Designing a nanobody against an ArsR-family regulatory protein

The target is an ArsR-family regulatory protein from Bacillota, possibly a single domain of it: MANRGEDDMNLLPALKALADENRLKIIVLLRRENYCVNALAHRLELSEAAISQHLKVLREADLVVGEKISYWVHYHVKEQNLKKIGLMLENLEDHIDVPPECQEDHERDCCN

The starting binder is a nanobody of 112 residues: EVQLVESGGGLVQAGGSLRLSCVASGIIDDLYVMAWYRQPPGNERDWVATIHRYGTYYADSVKGRFTVSRDNAKNTLYLQMNSLEPEDTATYYCWDADEEIWGQGTLVTVSS

A model of the two together, with the target as the first chain:
């Protein structure tokens, strides 16, 4: 797989999905135990609607997955995707394009 | 691509034991969230047990009788089923949360 391929297309949405205090709390809780919407809502003192919307954001960023179990949906963190995001952050130059370097010898003064 | 293959199902008398295996074609480790589900004949698929990095979780109907475990060196998830009851009769499925894939299932029949 090329370092610039599909991984680059996924980094920014994942970071945007993680950039919320409640969604970070949801991630922490789901890494500890299985939760459904009701349990998360109770634990975080938020409405079920708010939790459902947060989970939607996380699921659309491919950070969590739900599975229907009888009457309940249990959520899990996609742990390998979290690991992948961490590795991408350590190697940003492989995943984010920047403008090319200056073209001339005097370009070492580009910061002026 | 990851594939999951379950085995170990069969016919067993009530009170007996079986161990199910789920072999993953890719490398797994303690970060993977994996689960066992079961589908009784003519019914919906029900959650049985989940294993993730902080522990194991069980449906109330199987607590104390079933144990989920994994052997990362063999890329294998296990379900040890003891004190089997006729109500445990089902096709048992392995599930990988990160890839969102299911195995093909293995049938367990518990006779009275």
């Amino acid at each position: 797989m090329a370092n610039r391929g599909e991984d680059d297309m996924n980094l920014l949405p994942a970071l945007k999905a993680l950039a919320d205090e409640n969604r970070l709390k949801i991630i922490v809780l789901l890494r500890r135990e299985n939760y459904c919407v009701n349990a998360l809502a109770h634990r975080l003192e938020l409405s079920e609607a708010a939790i459902s919307q947060h989970l939607k954001v996380l699921r659309e960023a491919d950070l969590v997955v739900g599975e229907k179990i009888s009457y309940w949906v249990h959520y899990h963190v996609k742990e390998q995707n979290l690991k992948k995001i961490g590795l991408m952050l350590e190697n940003l130059e492989d995943h984010i394009d920047v403008p090319p370097e200056c073209q001339e010898d005097h370009e070492r003064d580009c910061c002026n | 691509e990851v594939q999951l293959v379950e085995s170990g199902g069969g016919l067993v008398q009530a009170g007996g034991s079986l161990r199910l295996s789920c072999v993953a074609s890719g490398i797994i480790d303690d970060l993977y969230v994996m689960a066992w589900y079961r589908q009784p004949p003519g019914n919906e698929r029900d959650w049985v047990a989940t294993i993730h990095r902080y522990g194991t979780y069980y449906a109330d109907s199987v607590k104390g009788r079933f144990t989920v475990s994994r052997d990362n060196a063999k890329n294998t998830l296990y379900l040890q089923m003891n004190s089997l009851e006729p109500e445990d009769t089902a096709t048992y499925y392995c599930w990988d949360a990160d890839e969102e894939i299911w195995g093909q299932g293995t049938l367990v029949t518990v006779s009275s």

The site spans the target's stretch from Leu30 to Asn34, a strand surface carrying Val65, Glu67 and His76, and the segment from Lys78 to Gln80 that leads into a helix. The nanobody meets it with its three variable loops, CDR1 to CDR3, and some framework residues. Numbering runs sequentially along each chain and follows no antibody scheme.

Every structure and binding outcome here comes from prediction, with nothing measured. Each variant is made from, and compared with, the best design so far, called the template.

1. The binder's Asp29, in CDR1, only grazes the target's Lys83. How is predicted binding affected by Asp29→Glu? Positively, and this variant becomes the template. Glu29 rests against the target's Gln80, and the whole pose shifts. The binder's Tyr32 moves from the target's Gln80 to Glu79, its Thr50 gains a hydrogen bond to the target's Glu67, and its Tyr37 trades packing for a bond to the backbone of the target's Lys68. The longer side chain may help through its reach, the new seating, or both.

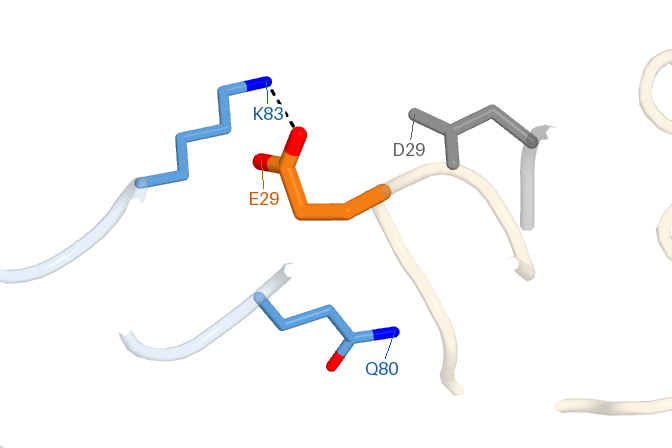
Asp29→Glu near the target's Gln80 and Lys83, with the old binder laid onto the new pose, the old side chain gray, the new one orange and target residues blue. Throughout, dashed lines are the polar contacts of just the one model drawn; only those that persist from model to model count as bonds in the text.

2. The binder's Val33, in CDR1, lies against the target's His76, and its Tyr57, in CDR2, against the target's Asn34. Would Val33→Ser/Tyr57→His leave it binding any differently? Yes, more strongly in the prediction, so both changes enter the template. Ser33 hydrogen-bonds to His76, which valine's side chain cannot do, while His57 keeps the contact with Asn34. Smaller polar groups may suit this polar surface, but neither change can be credited alone.

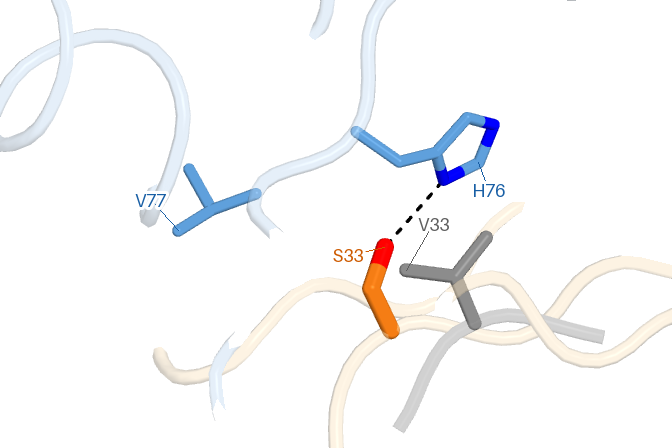
Val33→Ser beside the target's His76 and Val77.

3. In CDR3, the binder's Asp98 touches the target's Lys78 and Gln80 and hydrogen-bonds to the backbone of Glu79 and Gln80. Is Asp98→Leu an improvement? No, it is a large step backward for predicted binding, and no reliable pose emerges. Aspartate is well suited to accepting hydrogen bonds from the exposed backbone NH groups at the start of a helix. Leucine has a similar shape but no polar atoms in its side chain, so it probably removes an anchor.

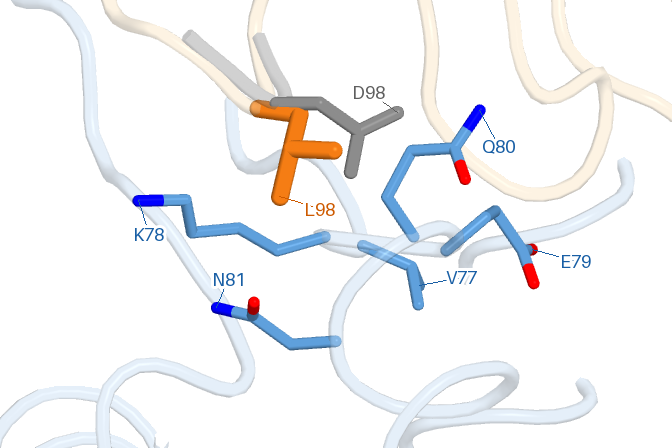
Asp98→Leu laid onto the template's pose, beside the target's stretch from Val77 to Asn81.

4. The binder's Gly55, in CDR2, brushes the target's Arg31 and Arg32. What does Gly55→Ala do to predicted binding? It weakens it. Ala55 does settle against Arg32, but the binder's His52 loses its packing there, its Arg53 loses a backbone bond to Arg31, and its Ser33 no longer bonds to the target's His76. Glycine may allow a loop shape that even a methyl group disturbs.

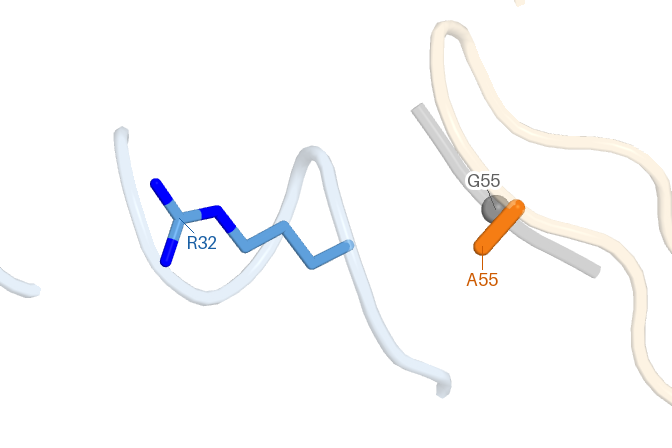
Gly55→Ala next to the target's Arg32.

5. The binder's Glu100, in CDR3, forms a salt bridge with the target's Lys78 and leans on Val65, though it also sits near the like-charged Asp62. Would Glu100→Phe alter the expected strength of binding? Yes, it comes out far weaker, with no dependable placement for the binder. The salt bridge is probably worth more than relief from Asp62, and a bulky ring may also fit poorly among these charges.

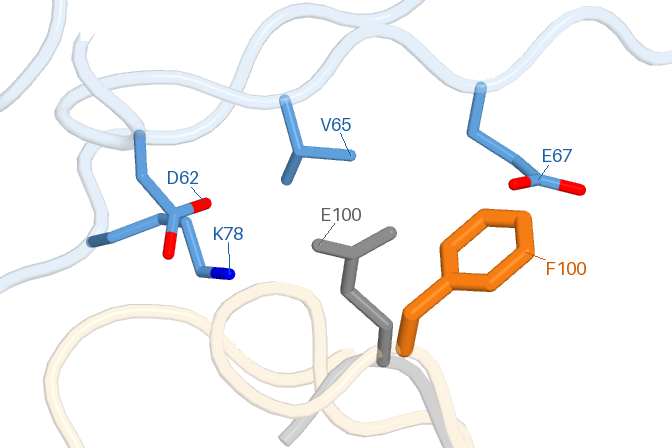
Glu100→Phe laid onto the template's pose, with the target's Asp62, Val65, Glu67 and Lys78.

6. The binder's Glu99, also in CDR3, has no consistent contact with the target. Does Glu99→Asn improve on the template? No, predicted binding is on par, and the template stays. Asn99 just skims the target's Gln80, with small contact shifts elsewhere. Unlike its acidic neighbours, this position seems to contribute little through its charge.

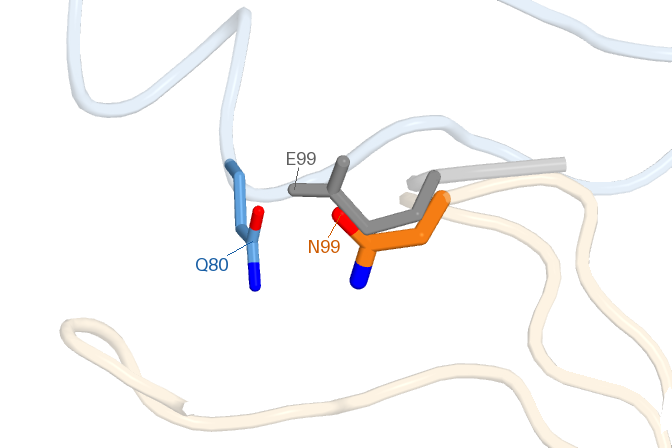
Asn99 replacing Glu99 near the target's Gln80.

7. In CDR2, the binder's His52 lies along the target's Arg31, Arg32 and Glu33, with hydrogen bonds to Asn34 and the backbone of Leu30. How does predicted binding respond to His52→Lys? It strengthens, and Lys52 joins the template. The lysine packs along the target's Arg32 and Asn34 and hydrogen-bonds to His76 and to the backbone of Leu30, Glu33 and Tyr75. Its long chain probably delivers a charged amine to a cluster of backbone carbonyls that histidine cannot fully reach. Elsewhere, the binder's Tyr37 gains a bond to the target's Glu67, while its Ser33 gives up the bond to His76 but stays in contact.

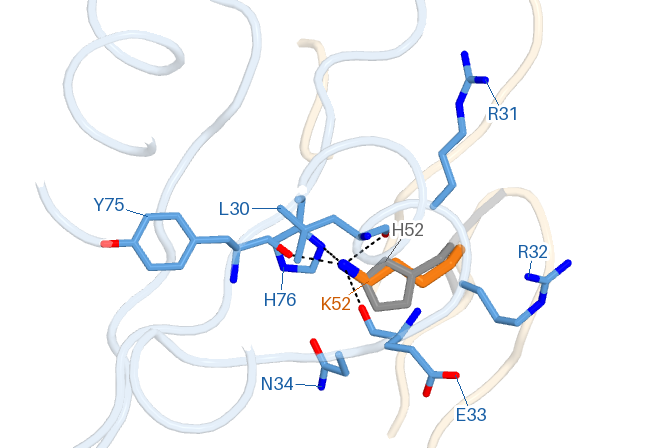
His52→Lys among the target's Leu30 to Asn34, Tyr75 and His76.

8. The binder's Tyr54, in CDR2, covers the target's Arg31 and Arg32 and shares a backbone hydrogen bond with Arg31, while its Ala97, in CDR3, touches the target's His76. Would Tyr54→Gln/Ala97→Val bind any differently? Yes, far more weakly, according to the model. Gln54 keeps the backbone bond and the Arg32 contact but no longer packs against Arg31. Val97 still meets His76, while the binder's Ser33 comes away from it and its Tyr37 leaves the target's Glu67. Losing an aromatic face beside arginines could hurt, as could crowding at His76; this pair cannot separate the two.

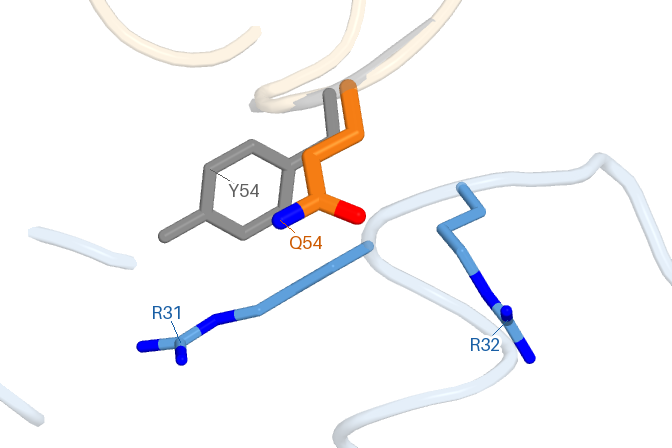
Tyr54→Gln beside the target's Arg31 and Arg32.

9. With the binder's Ala97 again resting on the target's His76, is Ala97→Leu alone a step forward? No, predicted binding falls a long way. Leu97 touches both His76 and Glu67 on the target, yet the binder's Ser33 loses His76 and its Lys52 stops packing along the target's Arg32 and Asn34. The added bulk seems to prop the surfaces apart, which suggests that valine may also have been a burden here.

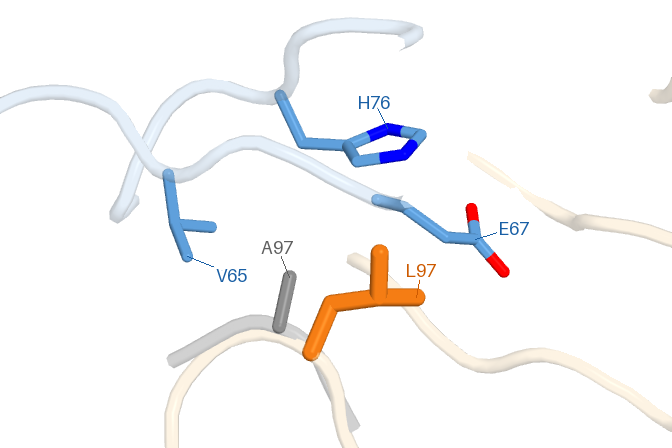
Ala97→Leu with the target's Val65, Glu67 and His76.

10. The binder's Tyr32, in CDR1, rests on the target's Glu79 and Gln80. Its Arg53, in CDR2, forms a salt bridge with Glu79 and packs against the like-charged Arg31, with which it shares a backbone bond. What effect does Tyr32→Phe/Arg53→Lys have on predicted binding? Hardly any, and neither change is kept. Phe32 preserves the ring's contacts, so the hydroxyl looks dispensable. Lys53 holds on to Arg31 but loses Glu79.

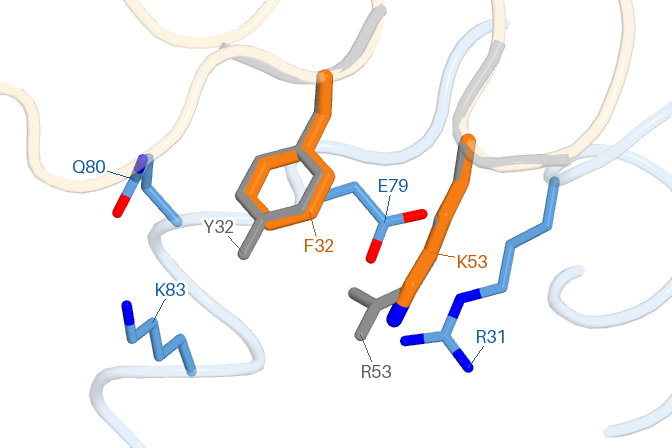
Tyr32→Phe/Arg53→Lys with the target's Arg31, Glu79, Gln80 and Lys83.

11. The binder's Trp95, in CDR3, lies across the target's Glu67 and His76. Would Trp95→Thr make a difference? Yes, modelled binding is much weaker, and the prediction settles on no trustworthy pose. Threonine is probably too short to replace the broad indole ring, leaving a gap over the target's strands.

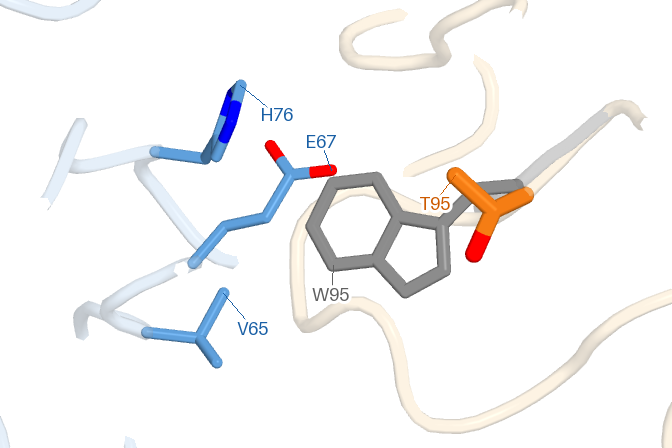
Trp95→Thr laid onto the template's pose, with the target's Val65, Glu67 and His76.

12. The template still has Arg53, set between the target's Arg31 and Glu79. Is Arg53→Lys on its own an improvement? No, the two are predicted to bind about equally, so arginine stays. Lys53 keeps the backbone bond to Arg31 and touches both target residues, without the salt bridge. That bridge appears to add little, perhaps because exposed ion pairs compete with water.

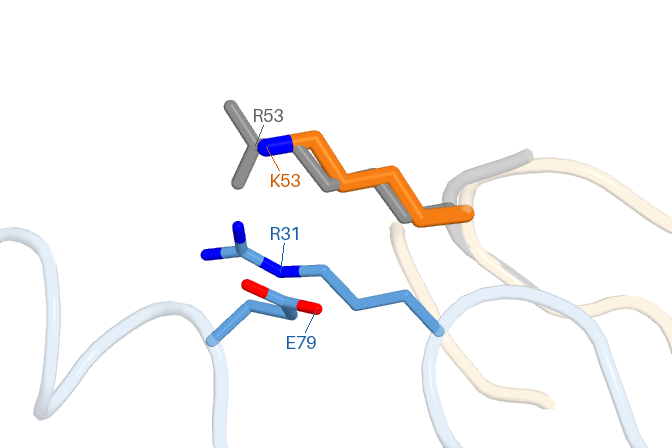
Arg53→Lys with the target's Arg31 and Glu79.

13. The binder's Lys52 bonds to the target's His76 and to the backbone of Leu30, Glu33 and Tyr75. How is predicted binding affected by Lys52→Asn? Negatively, and by a wide margin. Asn52 reaches only the target's Arg31, packing against it and bonding to its backbone, and the binder's Tyr32, Ser33 and Tyr37 lose contacts too. Together with the histidine comparison, this suggests that polarity is not enough, and that length and positive charge matter.

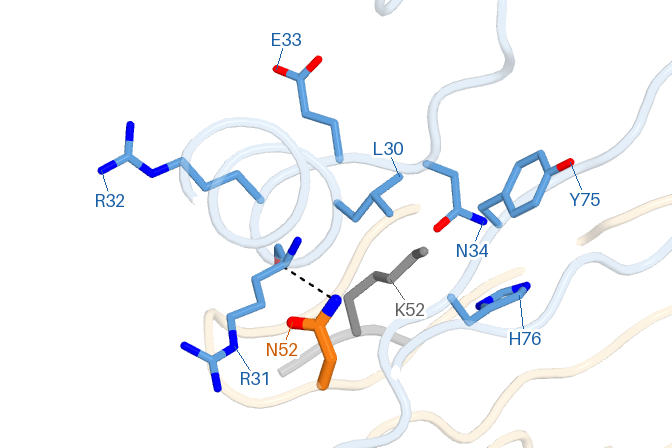
Lys52→Asn among the target's Leu30 to Asn34, Tyr75 and His76.

14. The binder's Ile28, in CDR1, makes only glancing contact with the target's Gln80. Would Ile28→Tyr shift binding either way? No, the prediction is essentially the same, and the template is unchanged. Tyr28 finds no lasting partner on the target, so the position probably lies too far out for a larger ring to matter.

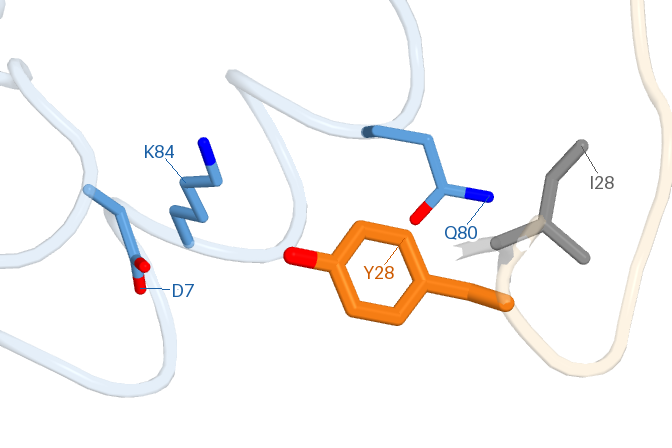
Ile28→Tyr with the target's Asp7, Gln80 and Lys84.

15. In CDR1, the binder's Tyr32 rests on the target's Glu79 and Gln80, and its Ser33 on the target's His76. Does Tyr32→Phe/Ser33→Gly do better than the template? No, it is a step backward in predicted binding. Gly33 has no stable contact, Phe32 only grazes Glu79, and the binder's Lys52 loses its bond to His76. Since Phe32 was tolerated earlier, glycine is the likelier cause, perhaps by loosening the loop, although it is not tested alone.

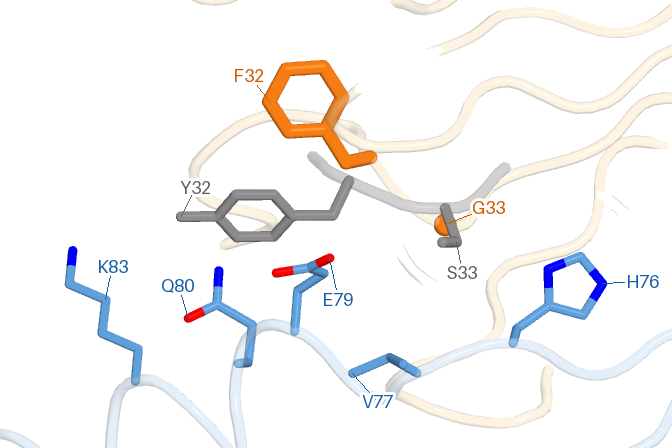
Tyr32→Phe/Ser33→Gly with the target's His76, Val77, Glu79, Gln80 and Lys83.

16. Back at the binder's Trp95, which spans the target's Glu67 and His76, what does Trp95→Met do to predicted binding? It weakens it. Met95 keeps Glu67 but misses His76, and the binder's Asp98 loses hydrogen bonds to the target's Lys78 and Glu79. Methionine fares less badly than threonine, plausibly because it fills more of the space, but it lacks tryptophan's flat face.

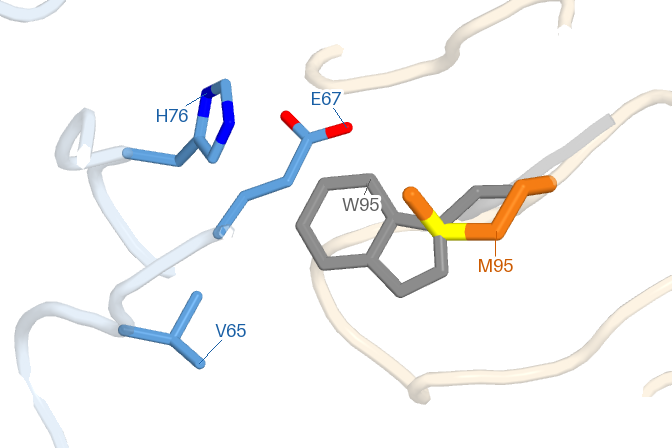
Trp95→Met with the target's Val65, Glu67 and His76.

17. The binder's Ala97 sits against the target's His76. Would Ala97→Gln leave it binding any differently? Yes, far more weakly in the prediction, which yields no credible pose. A polar side chain fares poorly here, just as the hydrophobic leucine does, so size is the likely problem.

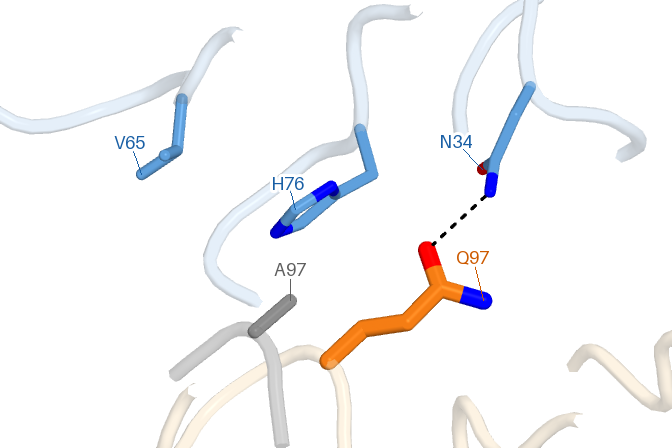
Ala97→Gln laid onto the template's pose, with the target's Asn34, Val65 and His76.

The best design overall is variant 7, which carries Asp29→Glu/Val33→Ser/His52→Lys/Tyr57→His. It has a confidently modelled interface and is predicted to bind far better than the starting nanobody: EVQLVESGGGLVQAGGSLRLSCVASGIIEDLYSMAWYRQPPGNERDWVATIKRYGTHYADSVKGRFTVSRDNAKNTLYLQMNSLEPEDTATYYCWDADEEIWGQGTLVTVSS

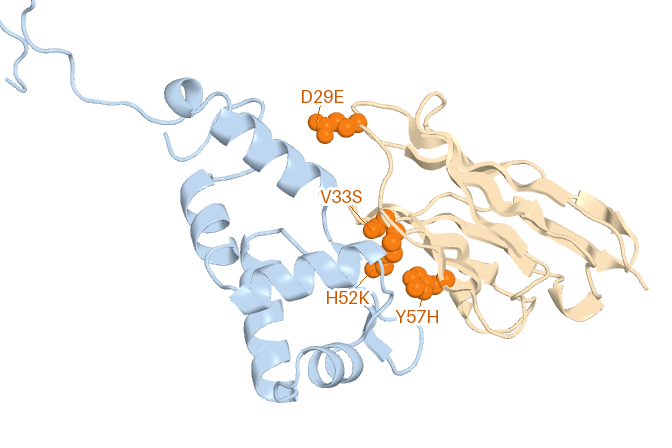
The whole final complex, with the target pale blue, the binder pale orange and the side chains that differ from the start as orange spheres.

What, then, does this target want from a binder? The predictions favor a long, positive side chain at binder position 52, where lysine links the backbone of the target's Leu30, Glu33 and Tyr75. In CDR3 they favor Trp95 as a broad ring across the target's Glu67 and His76, a small Ala97 beside His76, Asp98 against the backbone of the target's Glu79 and Gln80, and Glu100 paired with the target's Lys78. Around this core they prefer the binder's Glu29, Gly55, and Ser33 together with His57. The binder's Tyr54 may also help, though it is never changed alone.

The changes tried at binder positions 28, 53 and 99 make little predicted difference, and position 32 appears to accept phenylalanine. The predictions argue against hydrophobic replacements for the acids at 98 and 100, shorter side chains at 52, smaller ones at 95, added bulk at 55 or 97, and probably glycine at 33.